# Minibinder variants against an ESAT-6-like protein

The target was an ESAT-6-like protein. Its site was largely helical, with a nonpolar stretch that included Leu34, Leu41, Tyr53, Trp60, Leu67 and Ile74, bordered by polar residues.

Target sequence: MDHGVLVVNFAALQQASADIQKALNNLESQLGQLERDAAPLVASWAGEAREAYEQRQTRWRSASQDLQAMLRDIKLAVDDSAADYLDTEKRNVNLFQ

The starting binder had 83 residues, forming two helices joined by a loop.

Starting sequence: MARKELARLLAFYMRELQELSEEIAAALRSAARAARELRPSERIIETLERLIRRVARKLRDLRRFLEIMRRYLEEEEEEEEEE

Predicted structure:
Amino acid sequence: MDHGVLVVNFAALQQASADIQKALNNLESQLGQLERDAAPLVASWAGEAREAYEQRQTRWRSASQDLQAMLRDIKLAVDDSAADYLDTEKRNVNLFQ
Amino acid sequence: MARKELARLLAFYMRELQELSEEIAAALRSAARAARELRPSERIIETLERLIRRVARKLRDLRRFLEIMRRYLEEEEEEEEEE
Repeated sequence: MDHGVLVVNFAALQQASADIQKALNNLESQLGQLERDAAPLVASWAGEAREAYEQRQTRWRSASQDLQAMLRDIKLAVDDSAADYLDTEKRNVNLFQ
Repeated sequence: MARKELARLLAFYMRELQELSEEIAAALRSAARAARELRPSERIIETLERLIRRVARKLRDLRRFLEIMRRYLEEEEEEEEEE
């Protein structure tokens, strides 16, 4: 059994989850900043162009929320995978103690 | 004028979102490799891979929405300048 490879794989899973969460937080922050930067420009519009922008903005905000929910599900799956592996390791150690 | 400024904002944020999506994709691929090497449960590995594919599809959809809007604003601005 290769404990060094196992420790690296657990650390890689947890780091990947943290990196994904950080990147999605940055995405949400940048979309919020875009909305604030765009607001005075959009306010100067009339008619169909303003509504087309607002409609697309609503769609991508909804898609961003869906992406955050998928990240949460990925984090849960990663945590379940790590927990399953640790549980197996504890059982094997107990057999030889 | 405001349309041209908004198109520039969208192009900037398209670049930022592309970089973030590449970072997310790299992190997801690393997670998938590490999970496959541990192989604690086939069901968990299948779930993770399915979610990764859905994330990649959603990221492409987001980029498409921004690109379509950017082109719309640029085409509208060009038409106004020609008149």

All structures and binding outcomes here were computed, not measured. Mutations refer to the binder, and each variant was compared with its parent, the best design up to that point.

## A2T+R3F+Y72F

Binder Ala2 and Arg3 rested on target Leu41 and Trp45, respectively, while binder Tyr72 grazed target Ala49. Relative to the parent, the mutations weakened the predicted interaction. No reliable pose emerged to show which was responsible.

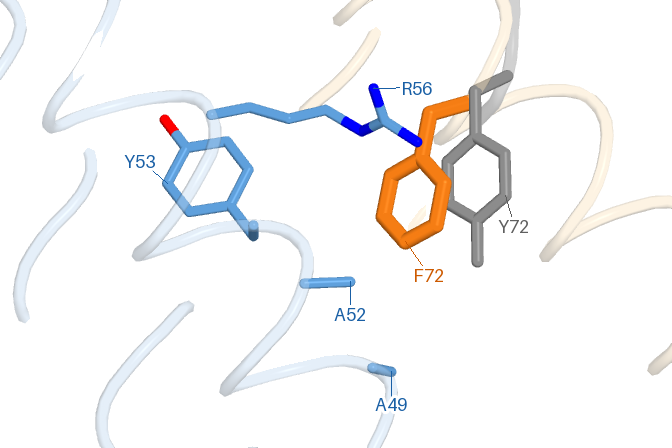
Y72F beside target Ala49, Ala52, Tyr53 and Arg56, with the old side chain gray, the new orange and target residues blue. Dashes in these pictures mark polar contacts in a single prediction; the text follows the consensus of the predictions, so the two can differ.

## E16D+A34P+L48I

Binder Glu16 grazed target Gln30, Ala34 met target Asn9 and Leu13, and Leu48 met target Ile74 and Val78. Predicted recognition was poorer, and the pose was uncertain. Proline lacks a backbone amide hydrogen and may have distorted the first helix.

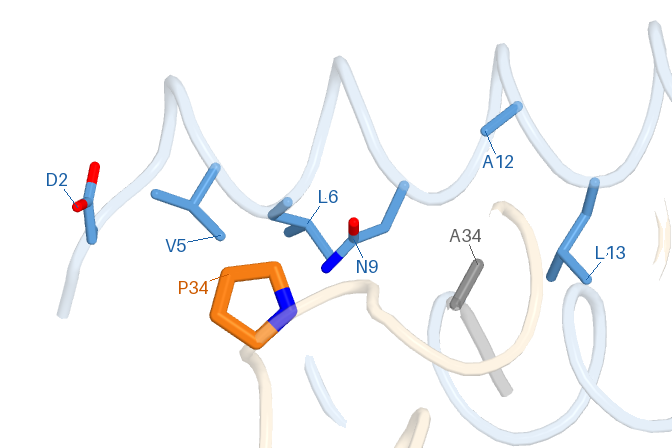
A34P, superposed, near target Asn9, Ala12 and Leu13.

## R3F+Y72F

Binder Arg3 lay against target Trp45, and Tyr72 lightly touched target Ala49. This sequence was predicted to bind more loosely, without a dependable pose. A2T was therefore not needed for the earlier loss, although these two mutations remained unseparated.

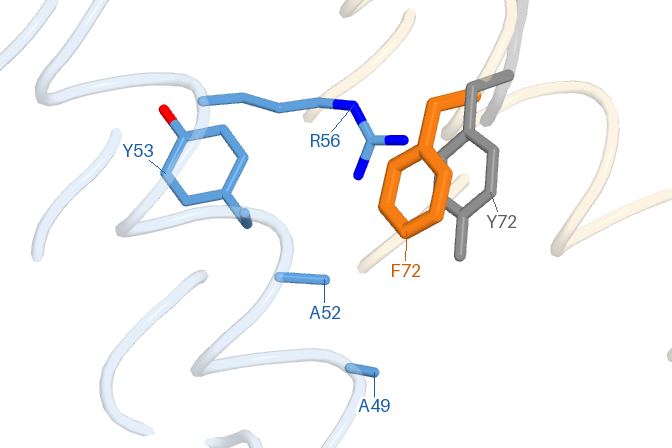
Y72F near target Ala49, Ala52, Tyr53 and Arg56.

## A32I+L48I

Binder Ala32 had no consistent target contact, whereas Leu48 sat on target Ile74 and Val78. With both mutations in place, modelled engagement improved, and the variant became the parent. Binder Ile48 shifted to target Ala77, Ile44 gained target Asp84, and Ile32 stayed clear of the target. Branching at position 48 may have adjusted the packing, but neither mutation was tested alone.

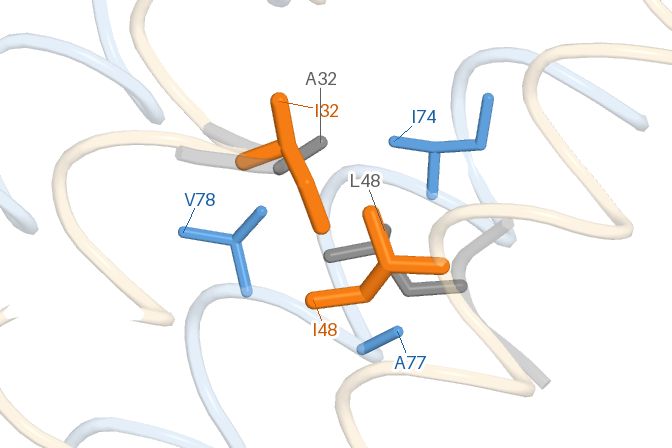
L48I and A32I, with target Ile74, Ala77 and Val78.

## A27N+L38I+R39N

Binder Ala27 brushed target Asp19 and Ile20, Leu38 contacted target Asn9 and Tyr85, and Arg39 had no regular partner. Predicted binding decreased sharply, leaving no trustworthy pose. Asparagine favors helices less than alanine, and isoleucine may have fitted poorly at position 38.

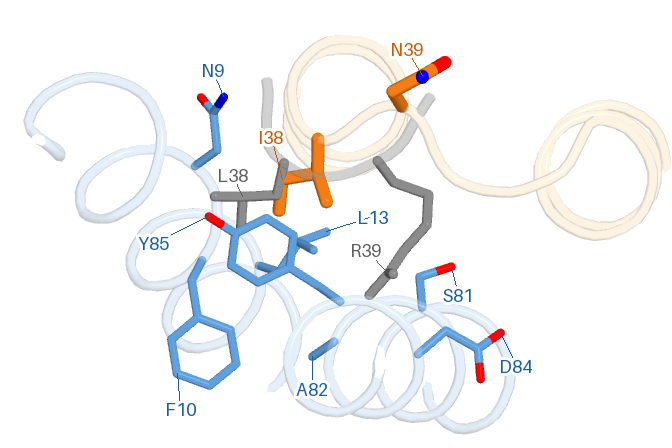
L38I and R39N near target Asn9, Phe10, Leu13 and Tyr85.

## E5L+A31P+S41V

Binder Glu5 lay on target Leu41, Ala31 grazed target Ala16 and Val78, and Ser41 grazed target Asp84. Swapped into the parent, the mutations severely impaired predicted binding. The pose was unresolved, but another proline within the first helix was a plausible cause.

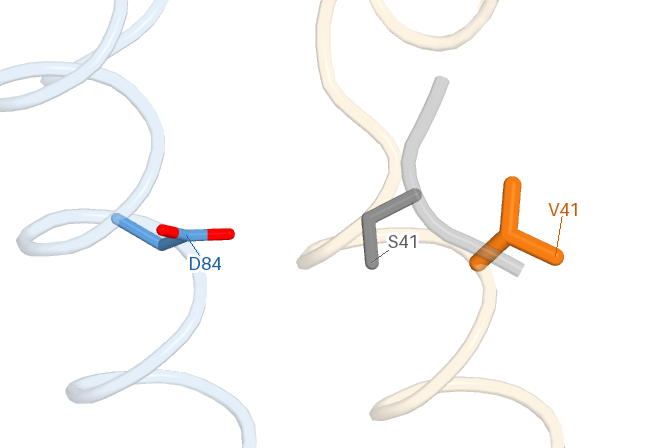
S41V, superposed, beside target Asp84.

## A2Y+I44S+L62I

Binder Ala2 contacted target Leu41, Ile44 covered target Asp80, Ser81 and Asp84, and Leu62 met target Trp60, Ala63 and Ser64. The predicted interaction became much weaker, with no reliable pose. Serine may have left too little packing surface at position 44, or tyrosine crowded position 2.

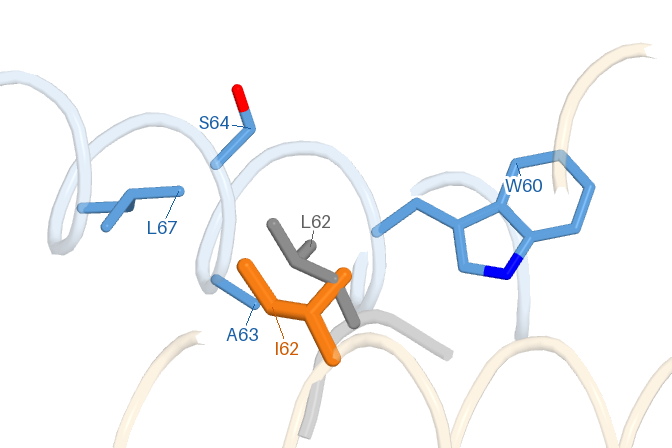
L62I among target Trp60, Ala63, Ser64 and Leu67.

## E5R+L28K+I48V

Binder Glu5 touched target Leu41, Leu28 bridged target Ile20 and Ile74, and Ile48 met target Ala77. Modelled recognition was far poorer, and the binder could not be placed with confidence. Putting a charged lysine between two isoleucines was probably costly.

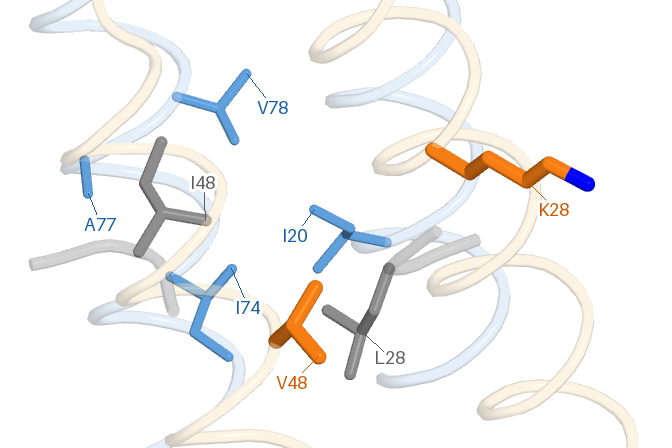
I48V and L28K, superposed, with target Ile20, Ile74, Ala77 and Val78.

## L6V+F65L

Binder Leu6 nestled among target Ala38, Leu41, Trp45 and Tyr53, while Phe65 covered target Arg59, Trp60 and Ala63. This sequence was predicted to bind far more loosely and gave no dependable pose. Both replacements were smaller and may have underfilled the interface.

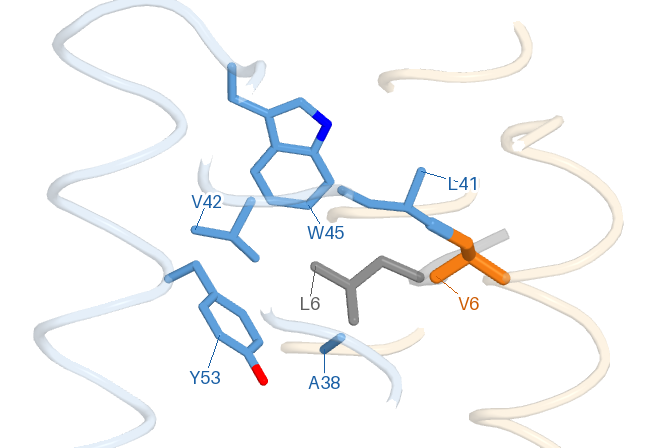
L6V among target Ala38, Leu41, Val42, Trp45 and Tyr53.

## L6Y+Y72F

Binder Leu6 occupied that same pocket, and Tyr72 rested on target Ala52 and Arg56. Predicted engagement was much worse than the parent's, with an uncertain pose. Together with the valine variant, this suggested a pocket suited to leucine's size, although both variants carried a second mutation.

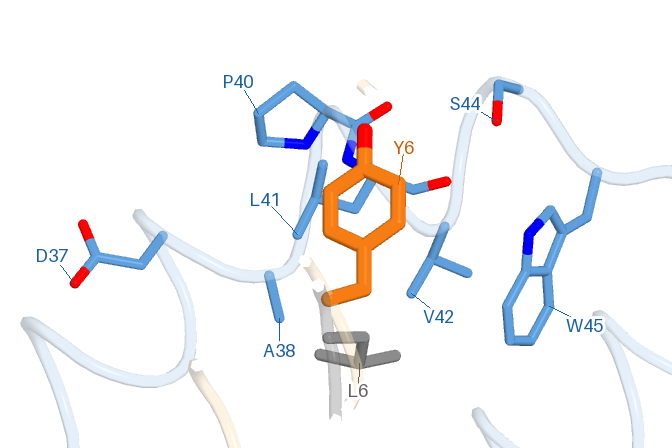
L6Y, superposed, near target Ala38, Leu41, Val42 and Trp45.

## R54K+M69E

Binder Arg54 lay along target Met70, and Met69 contacted target Tyr53, Arg56 and Trp60. Computed binding decreased, and no pose was convincing. A carboxylate probably suited the two aromatic rings poorly, despite the nearby arginine.

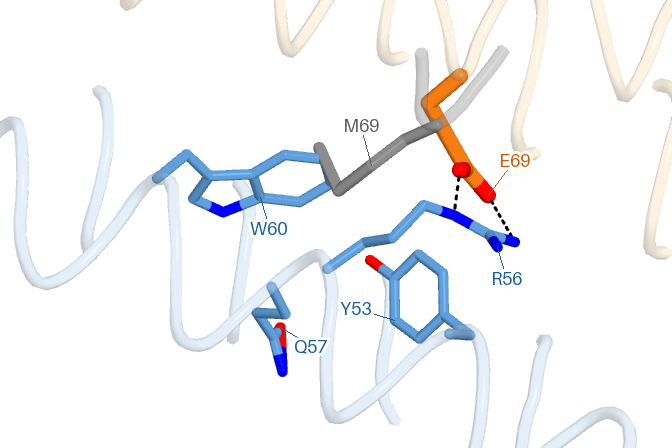
M69E beside target Tyr53, Arg56, Gln57 and Trp60.

## P40T+I68D

Binder Pro40, in the loop, lacked a consistent contact in this parent, and Ile68 grazed target Arg56. The pair greatly boosted predicted binding and was carried forward. Binder Thr40 packed against and hydrogen-bonded to target Ser81, while Asp68 formed a salt bridge with target Arg59. Elsewhere, binder Leu10 gained target Trp60, and Leu6 lost target Ala38, among other shifts. Either new polar pairing could have driven the gain.

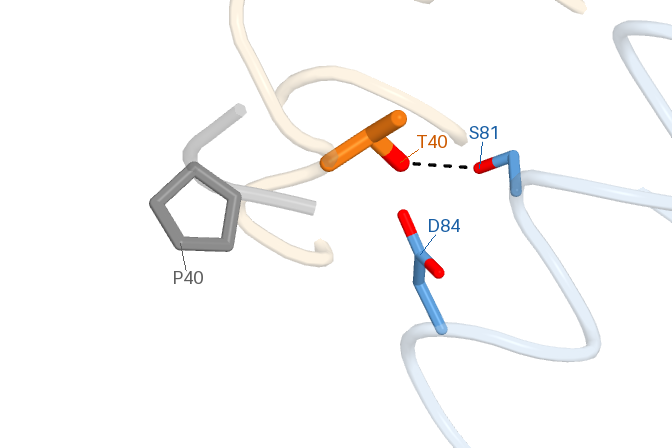
P40T, superposed, beside target Ser81 and Asp84.

## A2T+Y13L+Y72F

Binder Ala2 grazed target Leu41 and Trp45, and Tyr72 met target Ala52 and Arg56. Binder Tyr13 covered target Gln30, Gln33 and Leu34 and hydrogen-bonded to Asp37. The mutations made the predicted interaction much weaker. Binder Thr2 only brushed target Leu41, and Phe72 added target Ala49 and Tyr53. Binder Leu13 lost target Gln33 and the Asp37 bond, making removal of that tyrosine the likeliest cause.

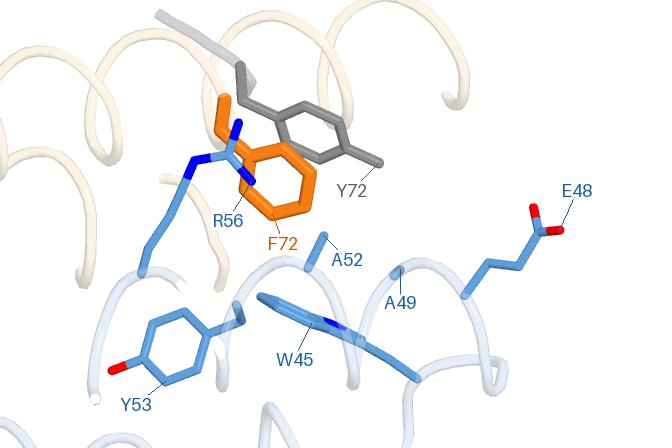
Y72F near target Trp45, Ala49, Ala52, Tyr53 and Arg56.

## E5Y+L10Q

Binder Glu5 touched target Leu41, and Leu10 spanned target Leu34 and Trp60. Predicted recognition was poorer. Binder Tyr5 kept target Leu41, but Gln10 lost target Trp60, and Tyr13 lost its bond to target Asp37. A polar amide probably suited this nonpolar patch less well.

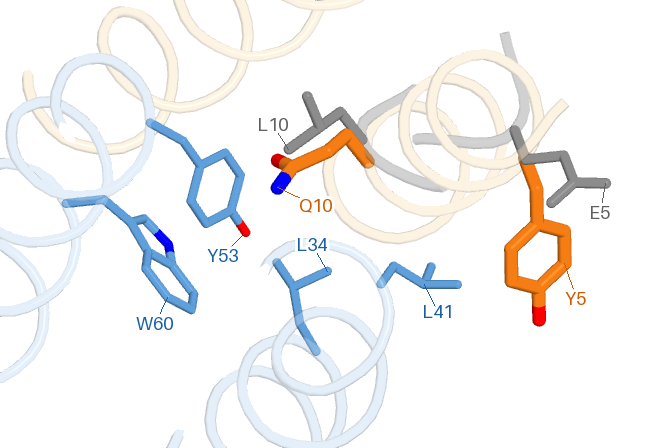
L10Q and E5Y, with target Leu34, Leu41, Tyr53 and Trp60.

## A2T+L17F+S30T

All three binder residues made only glancing contacts: Ala2 with target Leu41 and Trp45, Leu17 with target Leu27 and Gln30, and Ser30 with target Ala12. This sequence was predicted to bind more tightly and became the parent. Binder Thr2 packed against target Leu41 and hydrogen-bonded to Trp45, Thr30 settled on target Ala12 and Ala16, and Phe17 merely brushed target Gln30. The threonines may have filled small gaps, although A2T had also appeared in poorer variants.

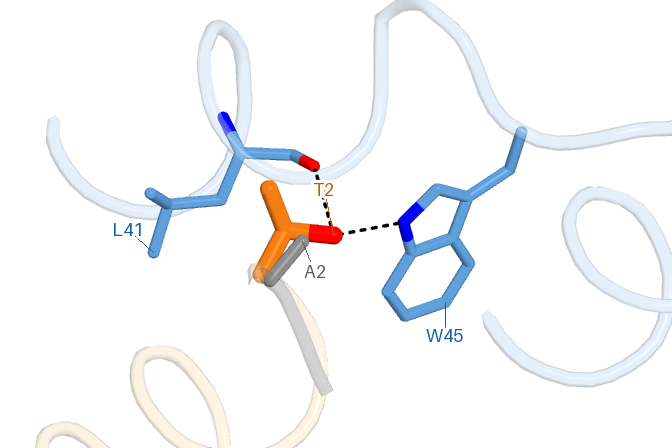
A2T beside target Leu41 and Trp45.

## R54L+L62I+Y72F

Binder Arg54 contacted target Met70, Leu62 met target Trp60 and Ala63, and Tyr72 met target Ala52 and Arg56. Modelled engagement roughly matched that of the parent, which was retained. Binder Leu54 kept target Met70, Ile62 traded target Trp60 for Leu67, and Phe72 added target Tyr53, while Thr2 lost its hydrogen bond. Gains and losses may have cancelled, and neither L62I nor Y72F appeared necessarily harmful.

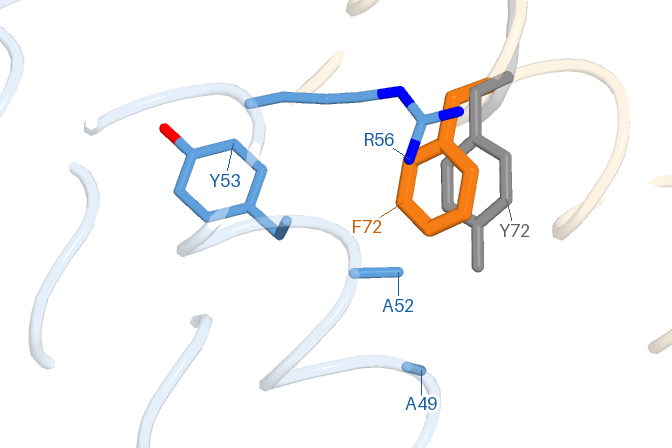
Y72F beside target Ala49, Ala52, Tyr53 and Arg56.

## Overall design and target preferences

The best design carried A2T+L17F+S30T+A32I+P40T+L48I+I68D. It had a confidently modelled interface and was predicted to bind far better than the starting binder.

Final sequence: MTRKELARLLAFYMREFQELSEEIAAALRTAIRAARELRTSERIIETIERLIRRVARKLRDLRRFLEDMRRYLEEEEEEEEEE

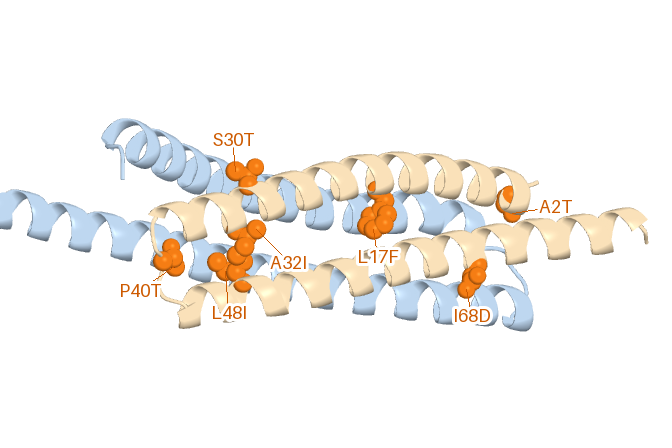
The final complex, with the target pale blue, the binder pale orange and mutated side chains as orange spheres.

The predictions favored nonpolar packing along both binder helices. On the first, leucines at 6, 10, 28 and 38 met target Trp45, Leu34, Ile20 and Tyr85, respectively. On the second, isoleucines at 44 and 48 met target Ala77, an aliphatic residue at 62 and Phe65 met target Ala63, and Met69 met target Tyr53.

Polar partners were favored around this core: binder Tyr13 for target Asp37, Thr40 for target Ser81 and Lys58 for target Asp66. Threonine also fitted binder positions 2 and 30. Binder Asp68 accompanied the largest predicted gain, although its salt bridge was not evident in the final model.

The predictions disfavored variants with proline in the first helix, charge at 28 or 69, glutamine at 10, a resized residue at 6, or smaller residues at 13, 44 or 65. Because every variant combined mutations, these position-specific preferences remained inferences.